Researcher: The target is a lipoyl-binding domain-containing protein from Sphingomonadaceae, and the binder is an antibody Fv, numbered sequentially along each chain.

Target: MSSTEIRVPDGIADEETEIVVANWLVDEGDHVDADDVVCELMVTKVTFEVPAPASGVLQQRASVEDIVAVGDLLGVIVAE

Starting design: VH: EVQLVESGGGLVKPGGSLKLSCTASGFTFSDDFMSWVRQTPEKRLEWVAFILSKGLKQYYPDTVKGRFTISRDNAENTLYLQMSSLKSEDTAIYYCARDGDSYLDYWGLGTTLTVSS VL: DIQMTQSPSSLSASLGGRVTITCKASQDINDELAWYQHKPGKGPRLLIHYTSRLQPGIPSRFSGSGSGRDYSFSISNLEPEDVATYYCLQNEDLYSFGAGTKLELK

Structure prediction before any mutation:
């Protein structure tokens, strides 16, 4: 089985600015298609959408309201 | 339809404390961020506090930080604002607002706090 | 802190007319701006978000525009129910409101 990691994207916040997981738009274990928005991140008050990098089944690894940093693991897409 | 009903306002002396409540219906309260906003006697609107959907993260402006605490009970669909060390400048109508997608899309009717000696 | 300078503080206009209200931000807010209507005894009502996006149920005679630091809100074909105070709100960095504009009919 192949899997693809979903990570906090670069360039959404300054080094000192907190990034918070605002919402998961797709439930744990549900199917996603590539480019579907799976997660929203909040920086101060602005939200950024995180797309699925591949099609498959979502495994959530970060929780809503977790504080995260650039490059941190948000979730995994497992190929069906 | 969305409904937000504030309560708990009243007359308090300077230095006193008061807790406001806001009951929510017509939407999934636990999915949304919530805010308190106040209108001063001069008719200015001032954001007072913001809380994320699970209630683990809260934000405040410097004017109230350390004196006010926003909290929520998602099982009871209720938002709170605990206020302490109250000053005359805190006199206002306090509104509960649903904080959807970076803007305050539904507001209650407000509850009035008067801080006076 | 992002400060919002709203102009004018009050307006008087005729039925059927057009008014324009402006808000200037102390820094670029990247279109993160909303407009609210507030009447005594009621909660504020969201009219427009993200500079120009009308909320469902808001008549098209309300409009918003702008970019960067400079934003405008207009009401055309003024009706008696438009008598209210209007506020801008930035949400680029937490929240800041403009000081408000009281609209009256002549």
């Amino acid at each position: 089985m192949s899997s693809t990691e979903i990570r906090v994207p670069d360039g959404i916040a300054d080094e000192e600015t907190e990034i918070v997981v605002a919402n998961w738009l797709v439930d744990e274990g549900d199917h996603v298609d590539a480019d579907d928005v799976v997660c929203e991140l909040m920086v101060t008050k602005v939200t950024f959408e995180v797309p699925a990098p591949a099609s498959g089944v979502l495994q959530q690894r970060a929780s809503v309201e977790d504080i995260v940093a650039v490059g941190d693991l948000l979730g995994v897409i497992v190929a069906e | 339809e969305v409904q937000l009903v504030e309560s708990g306002g009243g007359l308090v002396k300077p230095g006193g404390s008061l807790k406001l409540s806001c009951t929510a219906s017509g939407f999934t309260f636990s999915d949304d961020f919530m805010s308190w906003v106040r209108q001063t006697p001069e008719k200015r609107l001032e954001w007072v506090a913001f809380i994320l959907s699970k209630g683990l993260k809260q934000y405040y402006p410097d004017t109230v930080k350390g004196r006010f605490t926003i909290s929520r009970d998602n099982a009871e669909n209720t938002l709170y604002l605990q206020m302490s060390s109250l000053k005359s400048e805190d006199t206002a109508i306090y509104y509960c607002a649903r904080d959807g997608d970076s803007y305050l899309d539904y507001w209650g009717l407000g509850t009035t706090l008067t801080v006076s000696s | 802190d992002i400060q919002m300078t709203q102009s004018p503080s009050s307006l008087s206009a005729s039925l059927g007319g057009r008014v324009t209200i402006t808000c200037k931000a102390s820094q670029d807010i990247n279109d993160e701006l909303a407009w609210y209507q507030h009447k005594p005894g009621k909660g504020p009502r969201l009219l427009i978000h993200y500079t120009s996006r009308l909320q469902p149920g808001i008549p098209s005679r309300f409009s918003g525009s702008g970019s960067g630091r400079d934003y405008s809100f207009s009401i055309s074909n003024l009706e008696p129910e438009d008598v209210a105070t209007y506020y801008c709100l930035q949400n680029e960095d937490l929240y800041s409101f403009g000081a408000g504009t009281k609209l009256e009919l002549k």

How does the antibody sit?

Modeller: Its heavy-chain CDR-H2 loop lies against the target's Met42, Val64 and Glu65, making several backbone hydrogen bonds to Glu65. The target's Lys45 meets heavy-chain Phe50 and light-chain Tyr95 and forms a salt bridge with heavy-chain Asp99. Heavy-chain Phe33 rests on the target's Ala22. All structures and outcomes here are computed, and none is confirmed by experiment.

Researcher: How does predicted affinity change with heavy-chain L52M?

Modeller: It holds steady. Leucine packs on the target's Met42 and Glu65, while the flexible methionine keeps Glu65 and exchanges Met42 for Val20 and Ala22. Gains and losses elsewhere seem to cancel too. The starting design remains the incumbent, the best so far, on which each variant is built.

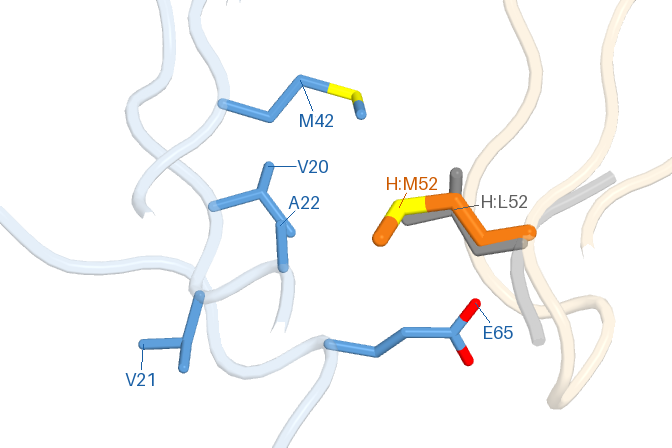
Heavy-chain L52M, with the old side chain in gray, the new one in orange, and target residues including Val20, Ala22, Met42 and Glu65 in blue. The close-ups each come from a single predicted structure, whose polar contacts are dashed; the text goes by what most predictions agree on, which may be fewer bonds.

Researcher: If the incumbent acquires heavy-chain D101G, which way does binding move?

Modeller: Upward, by prediction. This CDR-H3 aspartate sits close to the target's Glu40, like charge against like. Glycine removes that charge and makes a backbone hydrogen bond to the target's Lys45, against which heavy-chain Tyr59 now packs. Relief of repulsion is a plausible cause, and Gly101 is carried forward.

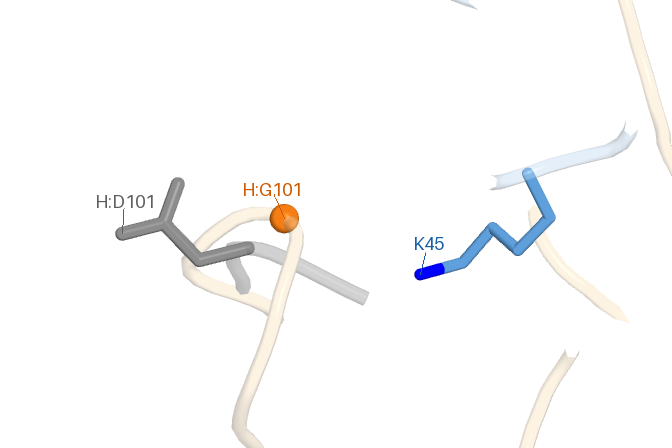
Heavy-chain D101G beside the target's Lys45.

Researcher: Would heavy-chain L56N with light-chain L94E hold the target more firmly?

Modeller: No, far less firmly in the prediction. In the incumbent, heavy-chain Leu56 packs on the target's Glu65 and hydrogen-bonds to it through the backbone, while light-chain Leu94 packs on Lys45. The variant has no reliable placement. Losing two nonpolar contacts may matter, but I can't apportion blame.

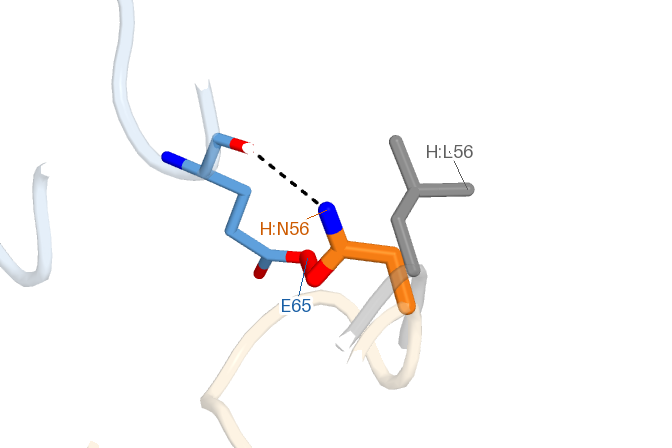
Heavy-chain L56N next to the target's Glu65.

Researcher: Does heavy-chain K54L/K57F hurt the grip?

Modeller: No, it is expected to improve it. Leu54 keeps the lysine's contacts with the target's Val64 and Glu65. Phe57 gives up a salt bridge to the target's Glu18, but extends packing from Val20 to Glu65 and Ile67 and makes a backbone hydrogen bond to Glu65. A ring plausibly suits that valine and isoleucine patch, though the replacements share the credit. Both are kept.

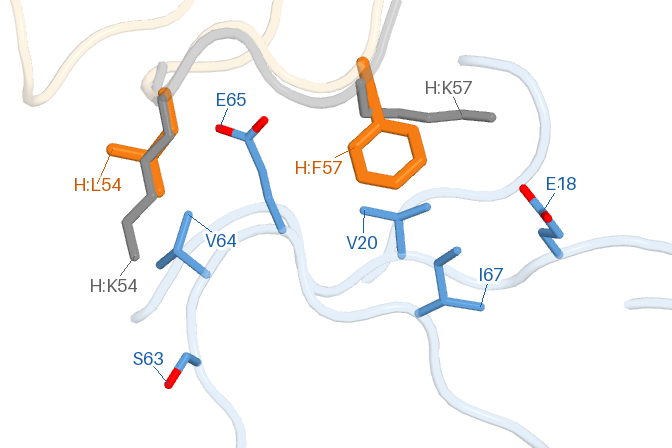
Heavy-chain K54L/K57F among the target's Glu18, Val20, Val64, Glu65 and Ile67.

Researcher: Does binding rise after heavy-chain S53D/Y59D?

Modeller: No, predicted binding falls sharply, leaving no trustworthy arrangement. Ser53 makes a backbone hydrogen bond to the target's Glu65, and Tyr59 covers its Met42, Thr44 and Lys45. The variant removes that broad ring and brings two negative charges to an acidic target, and either change could be costly.

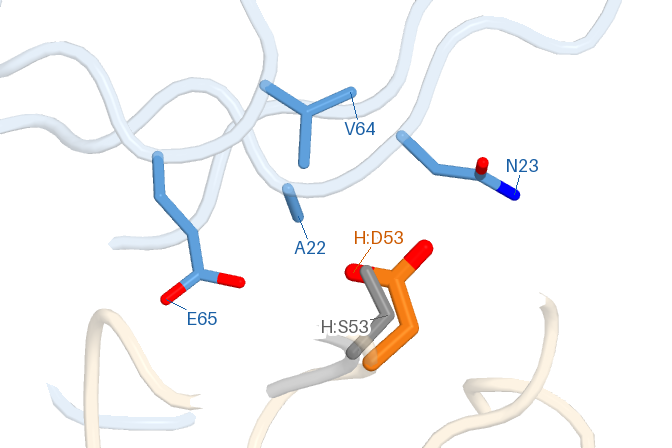
Heavy-chain S53D, laid onto the earlier pose, near the target's Ala22, Asn23, Val64 and Glu65.

Researcher: What happens to predicted affinity with heavy-chain L52G/L54V/G101A plus light-chain Y95P?

Modeller: It drops steeply. In the incumbent, heavy-chain Leu52 packs on the target's Ala22, Met42 and Glu65, whereas glycine only grazes Glu65. Val54 loses the target's Val64. Ala101 makes a backbone hydrogen bond to Lys45, and light-chain Pro95 still packs there. Reduced CDR-H2 packing is a reasonable suspect, but four simultaneous replacements leave it unproven.

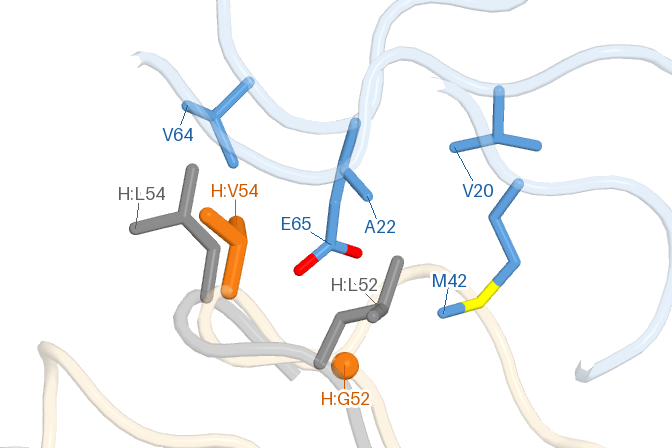
Heavy-chain L52G/L54V with the target's Val20, Ala22, Met42, Val64 and Glu65.

Researcher: Suppose the incumbent takes heavy-chain L52I/S53T/G55E and light-chain D93A. Where does binding go?

Modeller: Far downward, most likely, and the model finds no convincing pose. All three heavy-chain positions contact the target's Glu65 in the incumbent, while light-chain Asp93 only brushes Val46. Two beta-branched side chains might distort the loop, or the new glutamate might repel Glu65. This variant can't distinguish them.

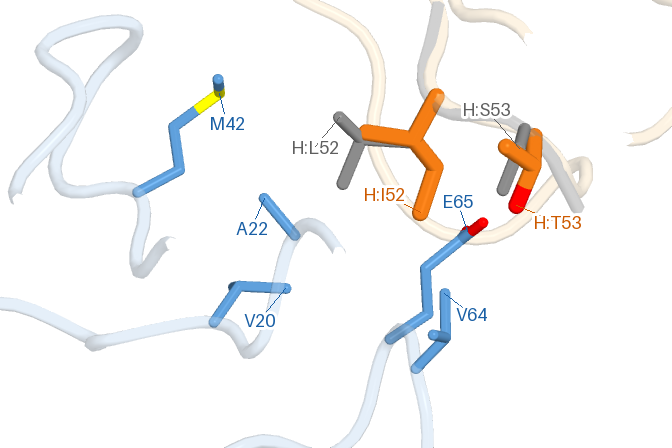
Heavy-chain L52I/S53T, laid onto the earlier pose, by the target's Ala22, Met42 and Glu65.

Researcher: Would heavy-chain S53V with light-chain Y95M give a firmer hold?

Modeller: No, the predicted hold is about as firm as before. Valine preserves serine's hydrogen bond to the target's Glu65, which uses the backbone and needs no hydroxyl. Methionine only skims the target's Lys45, where tyrosine packs against it, at no evident net cost. The incumbent stays.

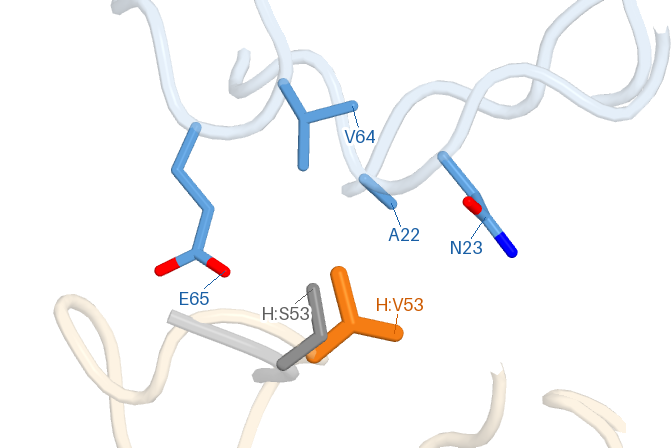
Heavy-chain S53V near the target's Ala22, Asn23, Val64 and Glu65.

Researcher: Does heavy-chain G101Y weaken the grip?

Modeller: Yes, modelled binding weakens. The incumbent's glycine lies lightly against the target's Lys45 and Thr47. Tyrosine reaches its Leu25 instead, while heavy-chain Phe50, heavy-chain Tyr59 and light-chain Tyr95 all lose their packing on Lys45. The bulky ring appears to gain one contact at the expense of a whole cluster.

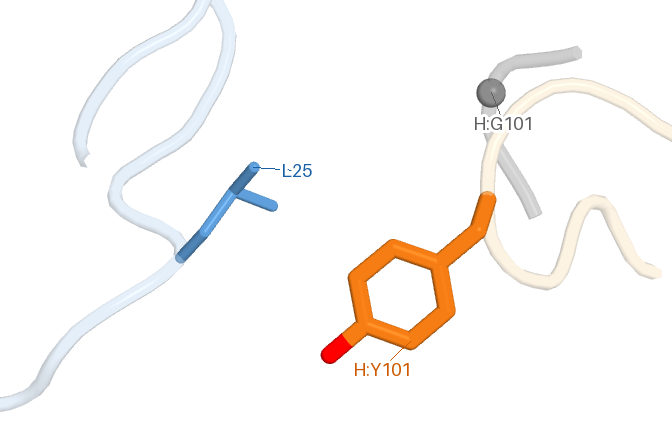
Heavy-chain G101Y and the target's Leu25, with the old binder laid onto the new pose.

Researcher: Is there a rise in binding with heavy-chain F33M/L52K?

Modeller: No, there is a large predicted fall, with no dependable pose. Phe33 and Leu52 both pack on the target's Ala22, and Leu52 also meets Met42 and Glu65. A lysine charge may be poorly accommodated between those nonpolar side chains, although losing the ring at 33 could contribute.

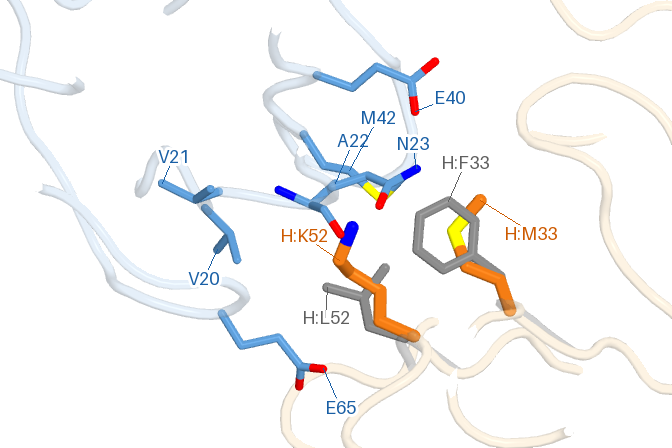
Heavy-chain F33M/L52K, laid onto the earlier pose, around the target's Ala22, Met42 and Glu65.

Researcher: Describe the change in predicted affinity from heavy-chain F33V with light-chain Y95F.

Modeller: It falls. Valine makes only glancing contact with the target's Ala22 and Asn23, and phenylalanine, lacking tyrosine's hydroxyl, has no stable target contact. The antibody shifts, and heavy-chain Phe50 and Tyr59 come off the target's Lys45. New polar contacts, including a salt bridge from light-chain Asp1 to Lys45, apparently don't compensate, and light-chain Glu32 ends up near the target's like-charged Glu49.

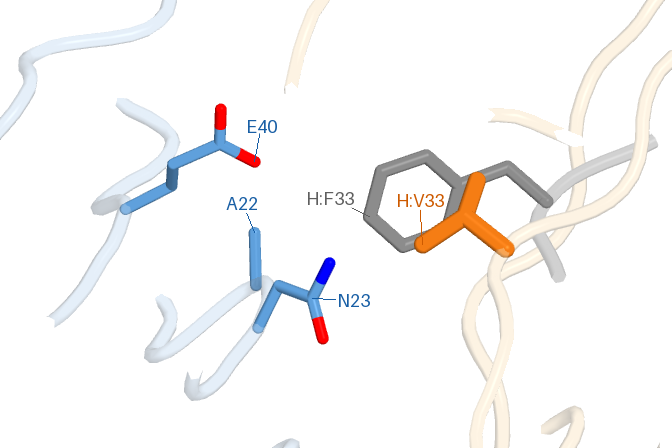
Heavy-chain F33V beside the target's Ala22, Asn23 and Glu40.

Researcher: With heavy-chain F57K/L104F in the incumbent, which direction does binding take?

Modeller: Downward, the model suggests. Lys57 restores the salt bridge to the target's Glu18 and keeps Val20, but loses the packing on Glu65 and Ile67. Position 104 has no lasting target contact with either side chain. That points to ring packing being worth more than the salt bridge, though an indirect effect from 104 remains possible.

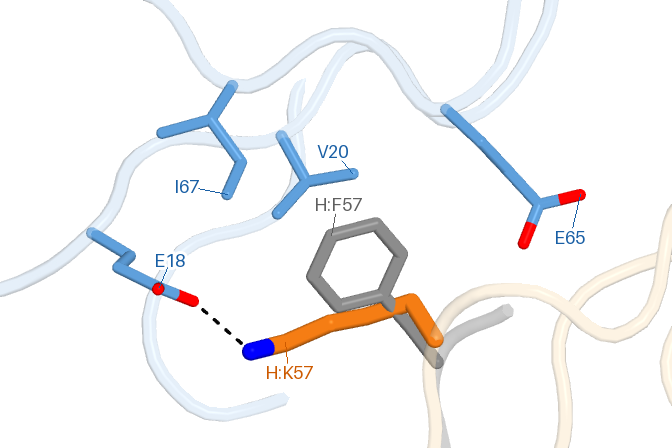
Heavy-chain F57K with the target's Glu18, Val20, Glu65 and Ile67.

Researcher: Would the antibody hold on more firmly with heavy-chain F50I/Y59K?

Modeller: No, its predicted hold is much weaker, and its placement becomes uncertain. Both original rings pack on the target's Met42 and Lys45, and Tyr59 also covers Thr44. The variant strips away those flat surfaces and may put a positive charge beside Lys45. Their separate costs are unknown.

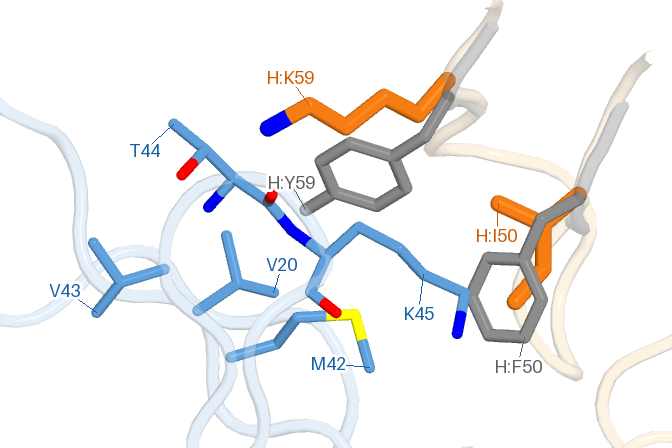
Heavy-chain F50I/Y59K, laid onto the earlier pose, facing the target's Met42, Thr44 and Lys45.

Researcher: Does heavy-chain L52I alone hurt the grip?

Modeller: Yes, badly, according to the model, which yields no credible pose. Isoleucine is as large and nonpolar as leucine but branches next to the backbone. Since methionine is tolerated in the starting design, I infer that the fit against the target's Ala22, Met42 and Glu65 depends on shape. This replacement could by itself account for the loss in the earlier variant containing it.

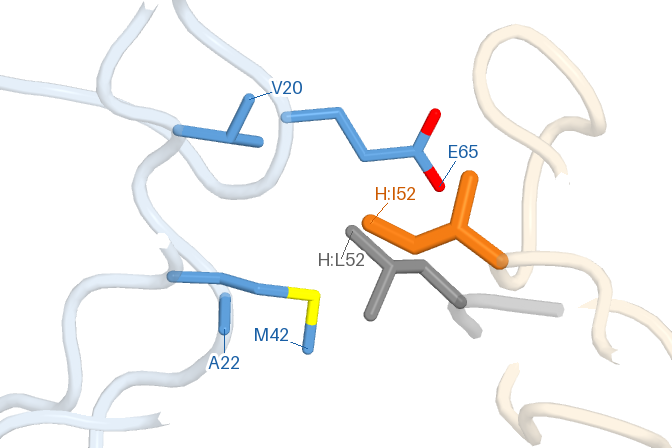
Heavy-chain L52I, laid onto the earlier pose, by the target's Val20, Ala22, Met42 and Glu65.

Researcher: Can you tell whether binding rises after heavy-chain G55V?

Modeller: It doesn't, and the computed fall is large. Glycine makes a backbone hydrogen bond to the target's Glu65, while valine has no consistent target contact. A beta-branched residue may disfavor the shape this turn adopts against Glu65.

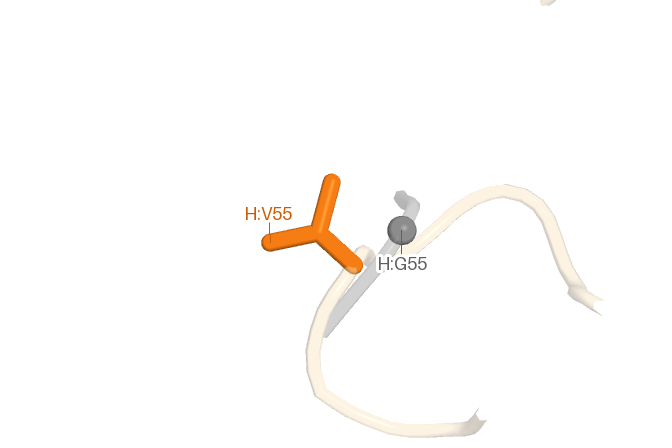
Heavy-chain G55V, with the old binder laid onto the new pose and no target residue near enough to draw.

Researcher: What does heavy-chain L54N/G55K do to predicted affinity?

Modeller: It stays about level, but the antibody repositions. Both residues lose their contacts with the target, and heavy-chain Leu52 and Leu56 also leave its Glu65. Heavy-chain Phe33 takes over, packing on the target's Val20 and Val64 and making a backbone hydrogen bond to Glu65. So glycine at 55 seems dispensable when another arrangement compensates. The incumbent is retained.

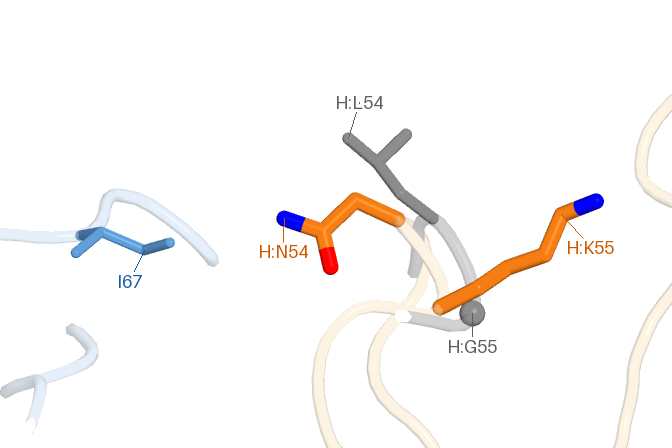
Heavy-chain L54N/G55K and the target's Ile67, with the old binder laid onto the new pose.

Researcher: If the incumbent acquires heavy-chain F33H/G100T/S102Y and light-chain L94Q, which way does binding move?

Modeller: Upward, most likely. Heavy-chain Ser102 has no regular target contact, whereas Tyr102 hydrogen-bonds to the target's Glu40 and Glu49 and packs on Glu40 and Thr47. His33 keeps a ring on the target's Ala22, position 100 stays out of contact, and light-chain Gln94 trades packing on Lys45 for faint contacts with Thr44, Lys45 and Val46. Heavy-chain Asp99 regains its salt bridge to Lys45. Tyr102 is the likeliest contributor, but it isn't isolated, and all four replacements are kept.

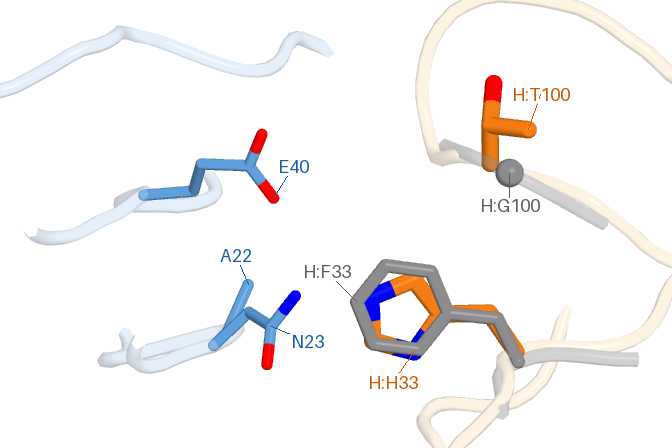
Heavy-chain F33H/G100T with the target's Ala22, Asn23 and Glu40.

Researcher: Which design comes out best overall?

Modeller: That one, carrying heavy-chain F33H/K54L/K57F/G100T/D101G/S102Y and light-chain L94Q. It has a confidently modelled interface and far better predicted binding than the start.

Final design: VH: EVQLVESGGGLVKPGGSLKLSCTASGFTFSDDHMSWVRQTPEKRLEWVAFILSLGLFQYYPDTVKGRFTISRDNAENTLYLQMSSLKSEDTAIYYCARDTGYYLDYWGLGTTLTVSS VL: DIQMTQSPSSLSASLGGRVTITCKASQDINDELAWYQHKPGKGPRLLIHYTSRLQPGIPSRFSGSGSGRDYSFSISNLEPEDVATYYCLQNEDQYSFGAGTKLELK

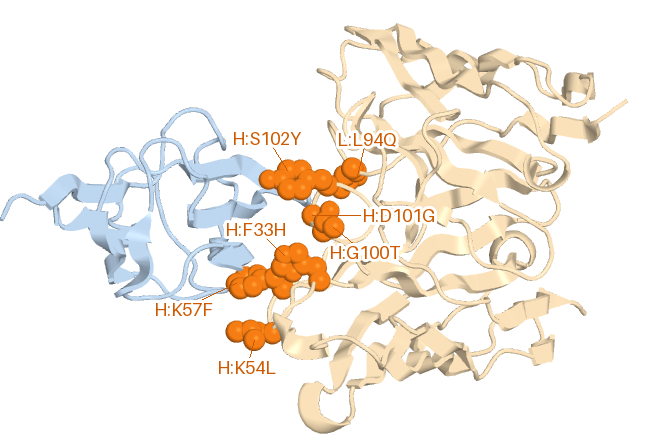
The whole final complex, with the target in pale blue, the binder in pale orange and side chains that differ from the start as orange spheres.

Researcher: What does this target want from a binder?

Modeller: The predictions favor coverage of three areas. At the target's Glu65, heavy-chain residues 53 to 56 supply backbone hydrogen bonds, best left with glycine at 55. Leucines at 52, 54 and 56 pack there, and Phe57 extends onto the target's Val20 and Ile67. Nearby, a ring at heavy-chain 33 covers Ala22.

Around the target's Met42 and Lys45, they favor aromatic heavy-chain Phe50 and Tyr59, with Asp99 for the salt bridge. Framework heavy-chain Trp47 and light-chain Tyr95 also pack on that lysine.

Beside the target's Glu40, Thr47 and Glu49, they favor a small, uncharged residue at heavy-chain 101 and, less certainly, a tyrosine at 102 that both packs and donates a hydrogen bond.

The clearest things to avoid are isoleucine at heavy-chain 52, valine at 55, and aspartate or a bulky tyrosine at 101. The combined variants also argue against shrinking Leu52 or exchanging the rings around the target's Lys45 for charged side chains.